Q: What are the target and the starting design?

A: The target is a phage protein, or possibly one domain of it: MVDEKKEEIVKKIQLMLPNASEDRILSVLNLVIFEINSYNTCKIDIAWDEFEPLIIEVIYKALKNEIDKSVASVKCGDTSISYVVESKDIQSLMKNYSSAIKRILGCDSGVFFY

The starting design is a 74-residue minibinder: VSRAAMKRMMEMALTAMLIYLNQRIQQVRQRMQQNAGQGDEEQKKKDEQELKGLEQEKEGVEEAYLAMMFYFSQ

Predicted complex (target, then binder):
């Protein structure tokens, strides 16, 4: 995925989450890209433009959840718990999208020559 | 009107709504923080109700923004 596309995604996320830093959004974006690549079992050139709506929704949900948990922790006075999104959090969230990822990639929909 | 022009118009409209709502939410939160020690319970309730309404509106616009992106990805 080219850097201009990543910057476009960052700007769109910041419209919804204005307090999310560019570095934080890029970190989550790279985790999402890594996870989508793990579904590319037929090793095609991924059409990243077709993934943009899914990528934006996943990043939004992950960061929204991180923010909401951090706010709840402050209200309870518990600052010892980390709510930073990690690779396993993205893996878990993206299981809800596995059918859509497979459909967009199309690795299971045709005849492949080895 | 082309499909690409329609997407751009809808994205611009939803972006403007998000910018407006973000500004209004920030203004209300700043007012609530400035007034936190005043003890005006009636104003506090009004501010909390206003903030909740703005946040609900924004969540609806966020959902519309994501739905718009999926619709035009076809």
């Amino acid at each position: 995925m080219v850097d201009e596309k990543k910057e476009e995604i960052v700007k769109k996320i910041q419209l919804m989450l204005p307090n999310a830093s560019e570095d934080r959004i890029l970190s989550v974006l790279n985790l999402v890209i890594f996870e989508i690549n793990s579904y590319n079992t037929c090793k095609i050139d991924i059409a990243w433009d077709e993934f943009e709506p899914l990528i934006i929704e996943v990043i939004y949900k992950a960061l929204k959840n991180e923010i909401d948990k951090s706010v709840a922790s402050v209200k309870c006075g518990d600052t010892s718990i980390s709510y930073v999104v990690e690779s396993k959090d993205i893996q878990s969230l993206m299981k809800n999208y596995s059918s859509a990822i497979k459909r967009i990639l199309g690795c299971d929909s045709g005849v492949f020559f080895y | 009107v082309s499909r690409a022009a329609m997407k751009r118009m809808m994205e611009m409209a939803l972006t403007a709504m998000l910018i407006y709502l973000n500004q209004r939410i920030q203004q209300v939160r700043q007012r609530m923080q400035q007034n936190a020690g005043q003890g005006d319970e009636e104003q506090k309730k009004k501010d909390e109700q206003e903030l909740k309404g703005l946040e609900q509106e924004k969540e609806g616009v966020e959902e519309a923004y994501l739905a718009m992106m999926f619709y035009f990805s076809q």

All structures and binding effects here are model predictions, not experimental findings.

Q: How does the binder sit?

A: From its first helix, T15, L18 and N22 meet the target's L15, while E11 forms a salt bridge with the target's K12. From its second, K58, E62, Y65, L66, M69 and F70 cover a patch including the target's M16, P53, E57 and Y60.

Q: With the binder mutations I19->E and G53->R, does it hold on as well as before?

A: Yes, and even better, by prediction, so this variant becomes the parent. Position 19, in the first helix, only grazes the target's L15 either way, and position 53, in the second, has no lasting target contact. The contacts don't explain the gain, and neither mutation can be credited alone.

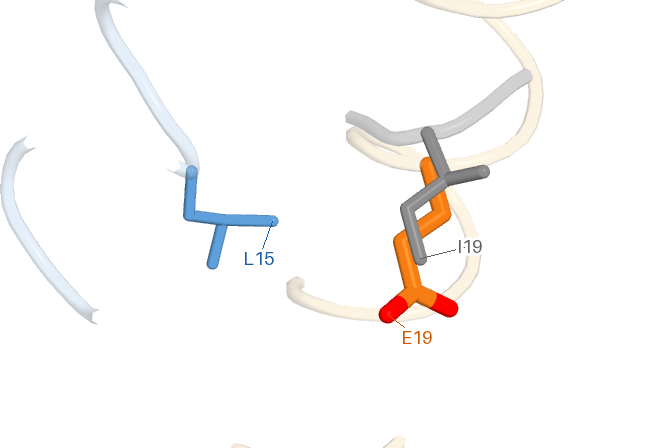
I19->E beside the target's L15, with the old side chain gray, the new one orange and target residues blue. Dashes in these pictures mark polar contacts in a single prediction; the discussion ignores those that don't recur across predictions.

Q: Would the binder bind better or worse after S73->D?

A: Worse, the predictions say. This loop serine brushes the target's P53. Aspartate packs against that proline but brings a negative charge near the target's E52, and repulsion is the likely cost.

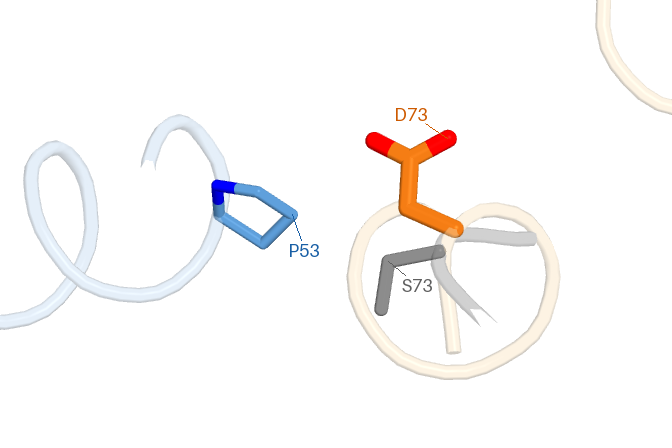
S73->D beside the target's P53.

Q: Would Y65->K with F70->L be expected to raise or lower binding?

A: Lower it sharply, most likely, and no reliable pose emerges. In the parent, these second-helix rings cover the target's L15 and M16 (Y65) and its P53, L54 and E57 (F70). Losing both probably strips away nonpolar packing, though their shares can't be separated.

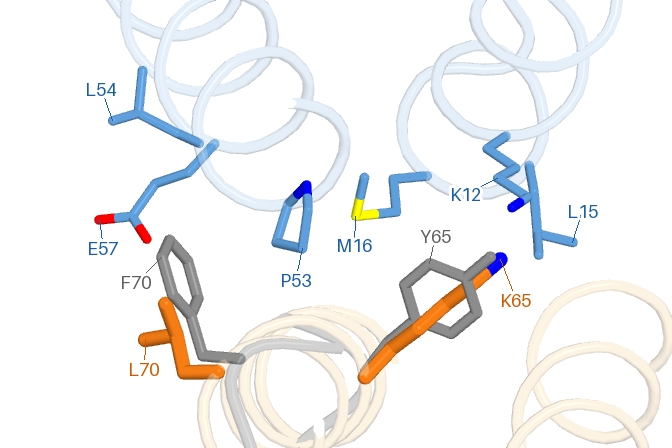
Y65->K and F70->L laid onto the parent's pose, with the target's K12, L15, M16, P53, L54 and E57.

Q: Does E19->L weaken or strengthen binding?

A: Neither; predicted binding is steady. Leucine rests against the target's L15, which glutamate hardly reaches, but the added contact brings no clear benefit. E19 stays.

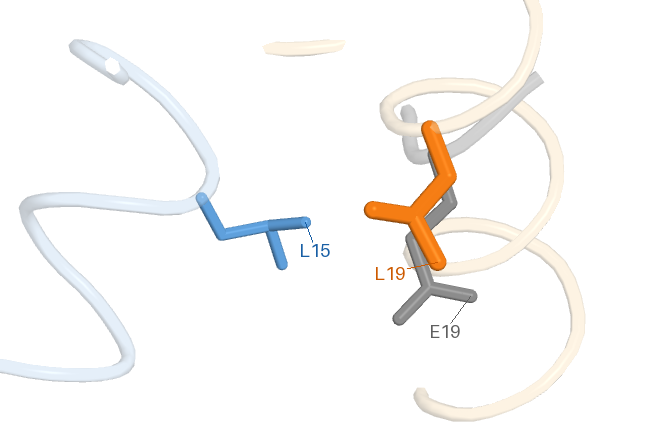
E19->L beside the target's L15.

Q: If the variant with L18->R and F70->I were made, would it lose grip?

A: Yes, its predicted grip loosens greatly, leaving its placement uncertain. Arginine puts a charge where the binder's L18 lies against the target's nonpolar L15, and isoleucine removes the ring over the target's P53. Either could be responsible.

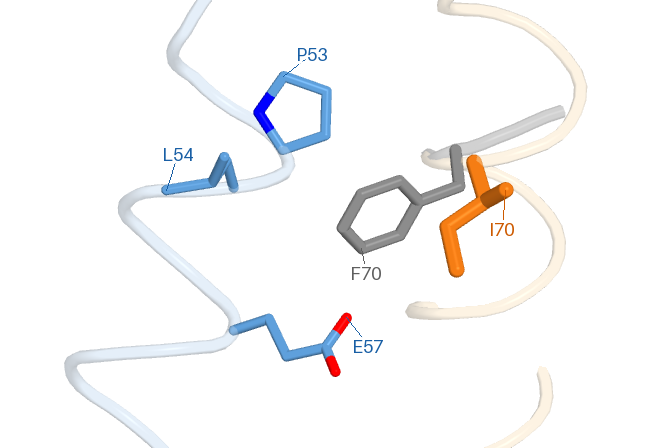
F70->I laid onto the parent's pose, with the target's P53, L54 and E57.

Q: Does the variant with K58->W and M69->I still hold on as well?

A: No, it is predicted to hold far less well, with no dependable pose. In the parent, K58 hydrogen-bonds to the backbone of the target's M16, and M69 lies across the target's E52, P53 and I56. Bulky tryptophan may not reproduce that bond, and branched isoleucine may lack methionine's reach.

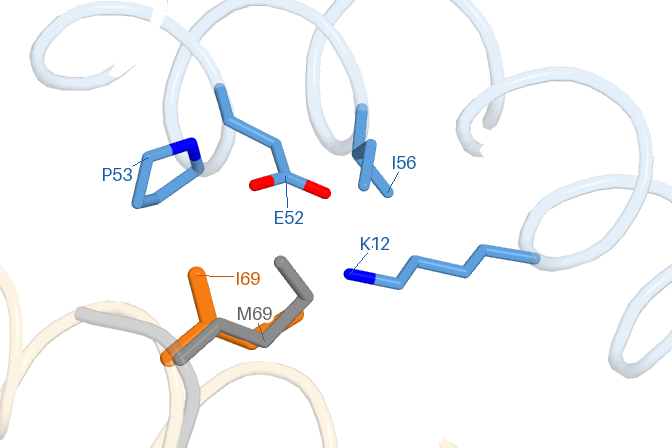
M69->I laid onto the parent's pose, with the target's K12, E52, P53 and I56.

Q: Better or worse after E62->G and M69->V?

A: Much worse, apparently, and the model cannot place the binder with confidence. The parent's E62 packs against the target's M16 and Y60 and hydrogen-bonds to that tyrosine. Glycine gives up that side chain and tends to destabilize helices, while valine shortens position 69. Both plausibly contribute.

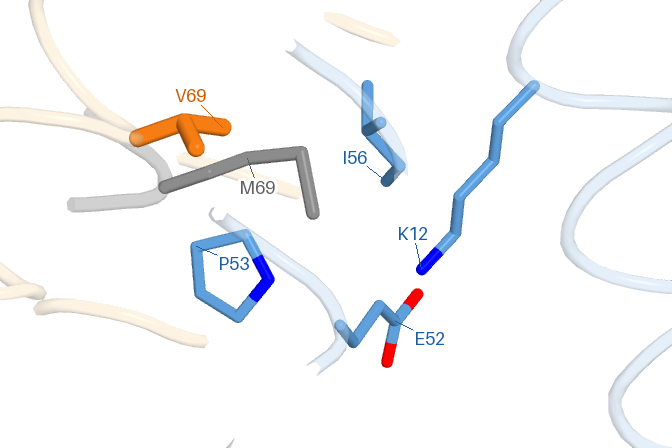
M69->V with the target's K12, E52, P53 and I56.

Q: Would F70->M raise or lower binding?

A: Neither; predicted binding is about unchanged. Methionine keeps the contact with the target's P53 but loses its L54 and E57, suggesting that covering the proline matters more than having a ring. The parent keeps F70.

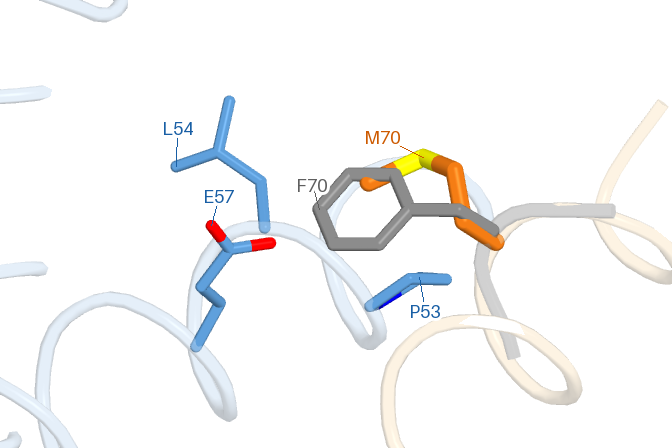
F70->M with the target's P53, L54 and E57.

Q: Does L18->F weaken or strengthen binding?

A: It weakens predicted binding greatly. The ring reaches the target's M16 as well as L15, and the binder's Y65 picks up the target's K12. However, the binder's L66 loses the target's M16 and Y60, and F70 loses the target's L54. The larger side chain seems to push the second helix out of place.

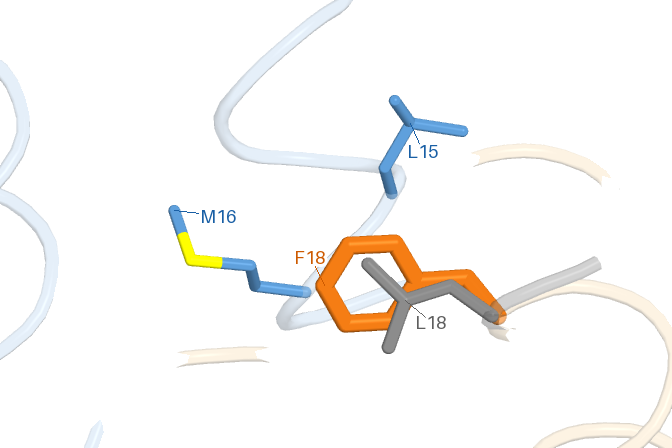
L18->F with the target's L15 and M16.

Q: Would the L66->I variant lose grip?

A: No, its predicted grip tightens, and it becomes the parent. Both side chains pack from the second helix against the target's M16, E57 and Y60. Isoleucine's shape may fit more snugly, but the unchanged partners don't establish why.

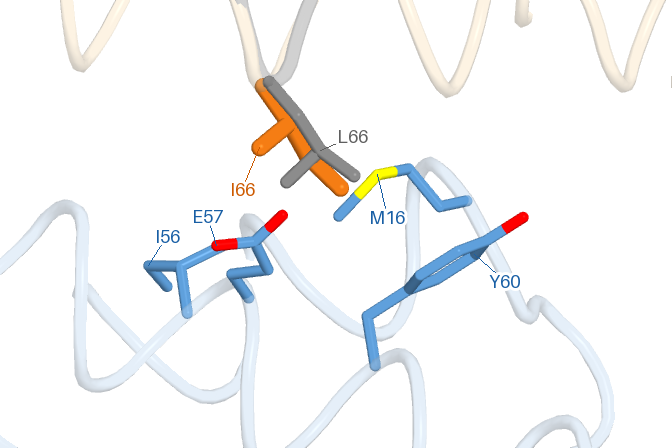
L66->I with the target's M16, I56, E57 and Y60.

Q: Does the F70->E variant hold on as well as before?

A: No, far less well in the prediction, which finds no trustworthy pose. Glutamate replaces a nonpolar cover for the target's P53 and L54 with a negative charge near its E57. Since methionine is tolerated here, charge is the likelier problem than the missing ring.

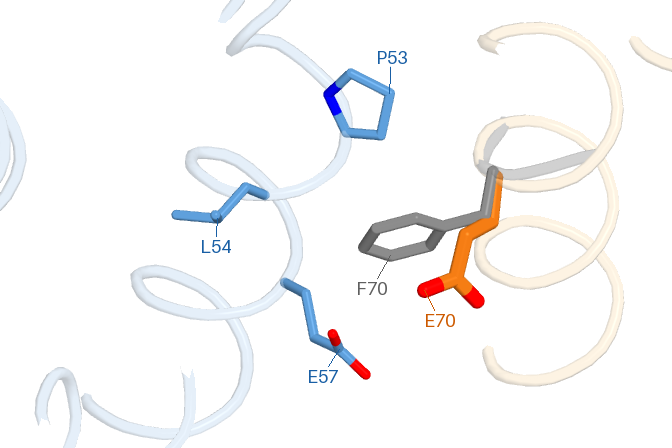
F70->E laid onto the parent's pose, with the target's P53, L54 and E57.

Q: Would it bind better or worse after L21->Y and S73->A?

A: Better, by prediction, and both mutations carry forward. Position 21, in the first helix, has no consistent target contact before or after, and alanine skims the target's P53 as serine does. The contacts leave the gain unexplained, and it belongs to the pair.

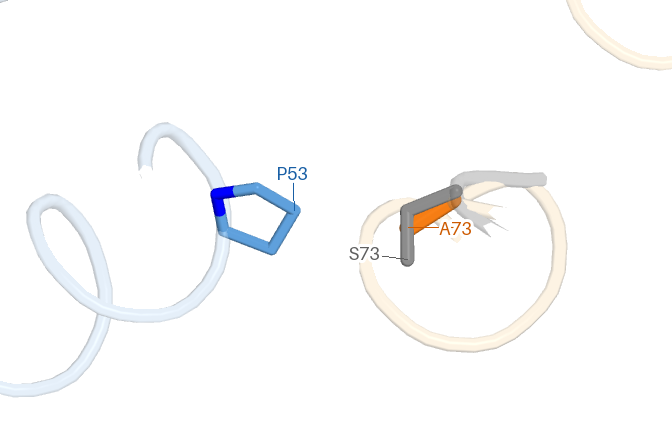
S73->A beside the target's P53.

Q: Would L18->V with M69->R be expected to raise or lower binding?

A: Lower it greatly, most likely, with no convincing pose. Valine may fall short of the target's L15. Arginine could in principle pair with the target's E52, but it also brings charge to the nonpolar P53 and I56 that methionine covers. Neither effect is isolated.

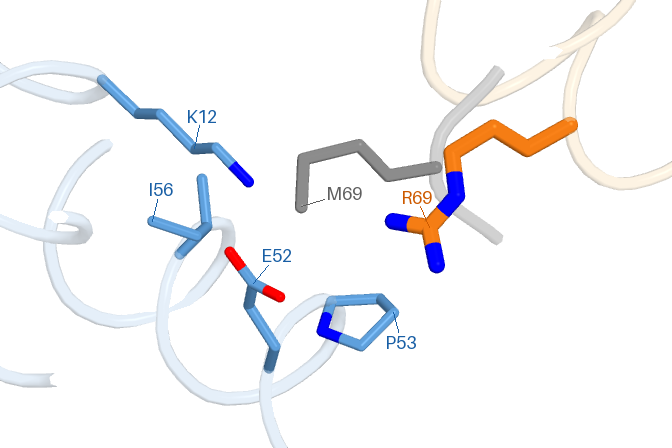
M69->R laid onto the parent's pose, with the target's K12, E52, P53 and I56.

Q: Does N22->H weaken or strengthen binding?

A: It weakens it, in the model. Histidine still touches the target's P18 but loses asparagine's hydrogen bond to the backbone of the target's L15. The binder's K58 also stops packing against the target's M16. The small amide probably anchors this edge.

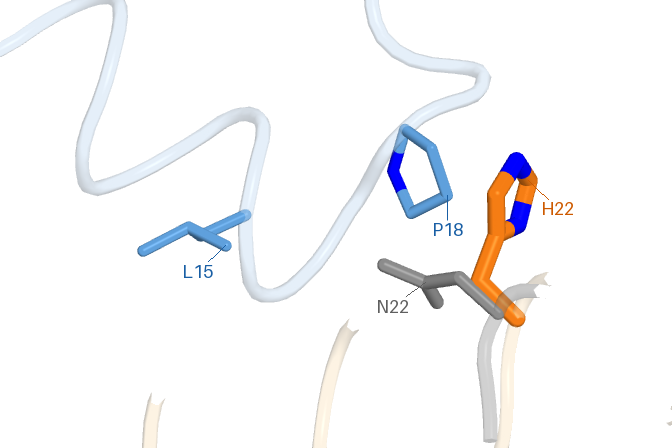
N22->H with the target's L15 and P18.

Q: With K58->M and E62->F, would the binder lose grip?

A: Yes, its predicted grip loosens drastically, and no pose is reliable. These nonpolar side chains can't make the hydrogen bonds to the target's M16 backbone and Y60, or the salt bridge that E62 forms with the target's K64 in this parent. That loss probably outweighs any added packing.

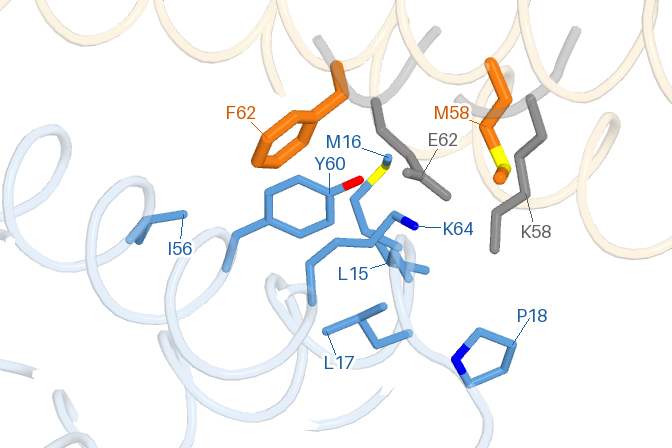
K58->M and E62->F with the target's L15, M16, L17, P18, I56, Y60 and K64.

Q: Does the E19->R variant still hold on as well?

A: Yes, about as well, by prediction, and E19 stays. Arginine also just grazes the target's L15. With acidic, basic and nonpolar residues faring alike, this position appears peripheral.

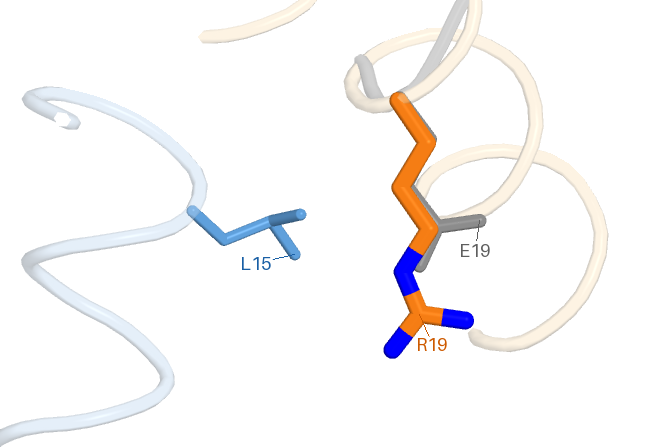
E19->R beside the target's L15.

Q: Better or worse after Y65->P and F70->I?

A: Far worse, the model indicates, with no secure placement. Proline removes the ring lying on the target's L15 and M16 and probably disrupts the second helix. Isoleucine may also cover the target's P53 poorly, but it is never tested alone.

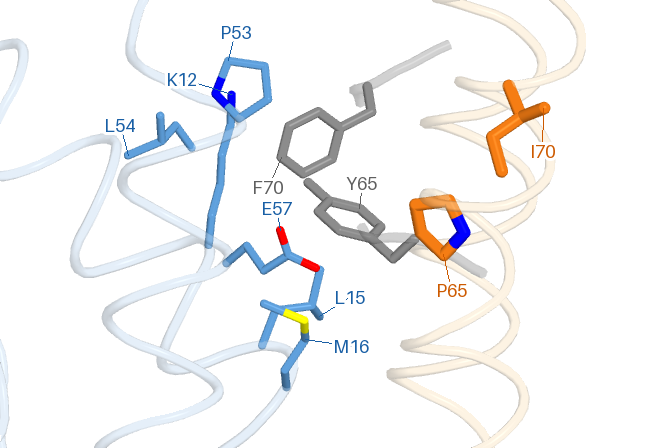
Y65->P and F70->I laid onto the parent's pose, with the target's K12, L15, M16, P53, L54 and E57.

Q: Would N22->E with F70->Y raise or lower binding?

A: Lower it substantially, according to the prediction. Glutamate keeps the target's P18 but has no donor for the backbone bond to its L15, and K58 again loses its packing against the target's M16. Tyrosine keeps the target's P53 and gains a hydrogen bond to its E57, but loses its L54. The resemblance to N22->H suggests position 22 contributes, without clearing the tyrosine.

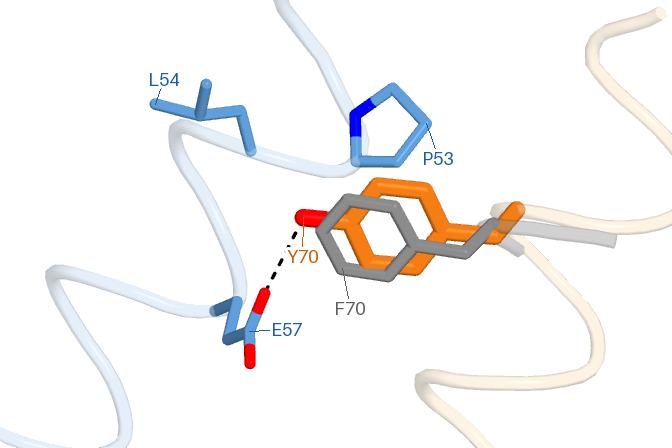
F70->Y with the target's P53, L54 and E57.

Q: Which design comes out best overall?

A: The one carrying I19->E, L21->Y, G53->R, L66->I and S73->A, which has a confidently modelled interface and is predicted to bind far better than the start: VSRAAMKRMMEMALTAMLEYYNQRIQQVRQRMQQNAGQGDEEQKKKDEQELKRLEQEKEGVEEAYIAMMFYFAQ

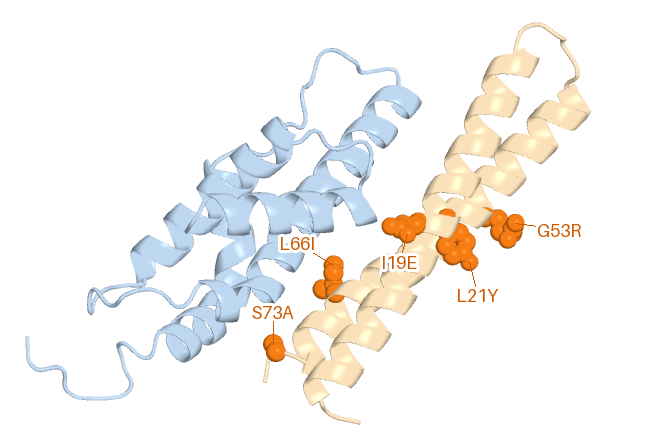
The final complex, with the target pale blue, the binder pale orange and side chains that differ from the start as orange spheres.

Q: What does this target want from a binder?

A: The predictions favor well-fitted nonpolar side chains over the target's L15, M16 and P53. On the binder, that means leucine at 18, isoleucine at 66, and phenylalanine or methionine at 70. Y65 and M69 also look worth keeping, though they are only ever changed alongside other residues.

Around that core, the predictions favor the binder's N22 and K58 bonding to the target's backbone, and E62 engaging the target's Y60 and K64, with the evidence for K58 and E62 also coming from paired mutations. Binder position 19 is permissive. The things to avoid are extra bulk at 18, negative charge at 70 or 73 near the target's E57 and E52, lost hydrogen bonds at the edge, and probably glycine or proline along the second helix's binding face.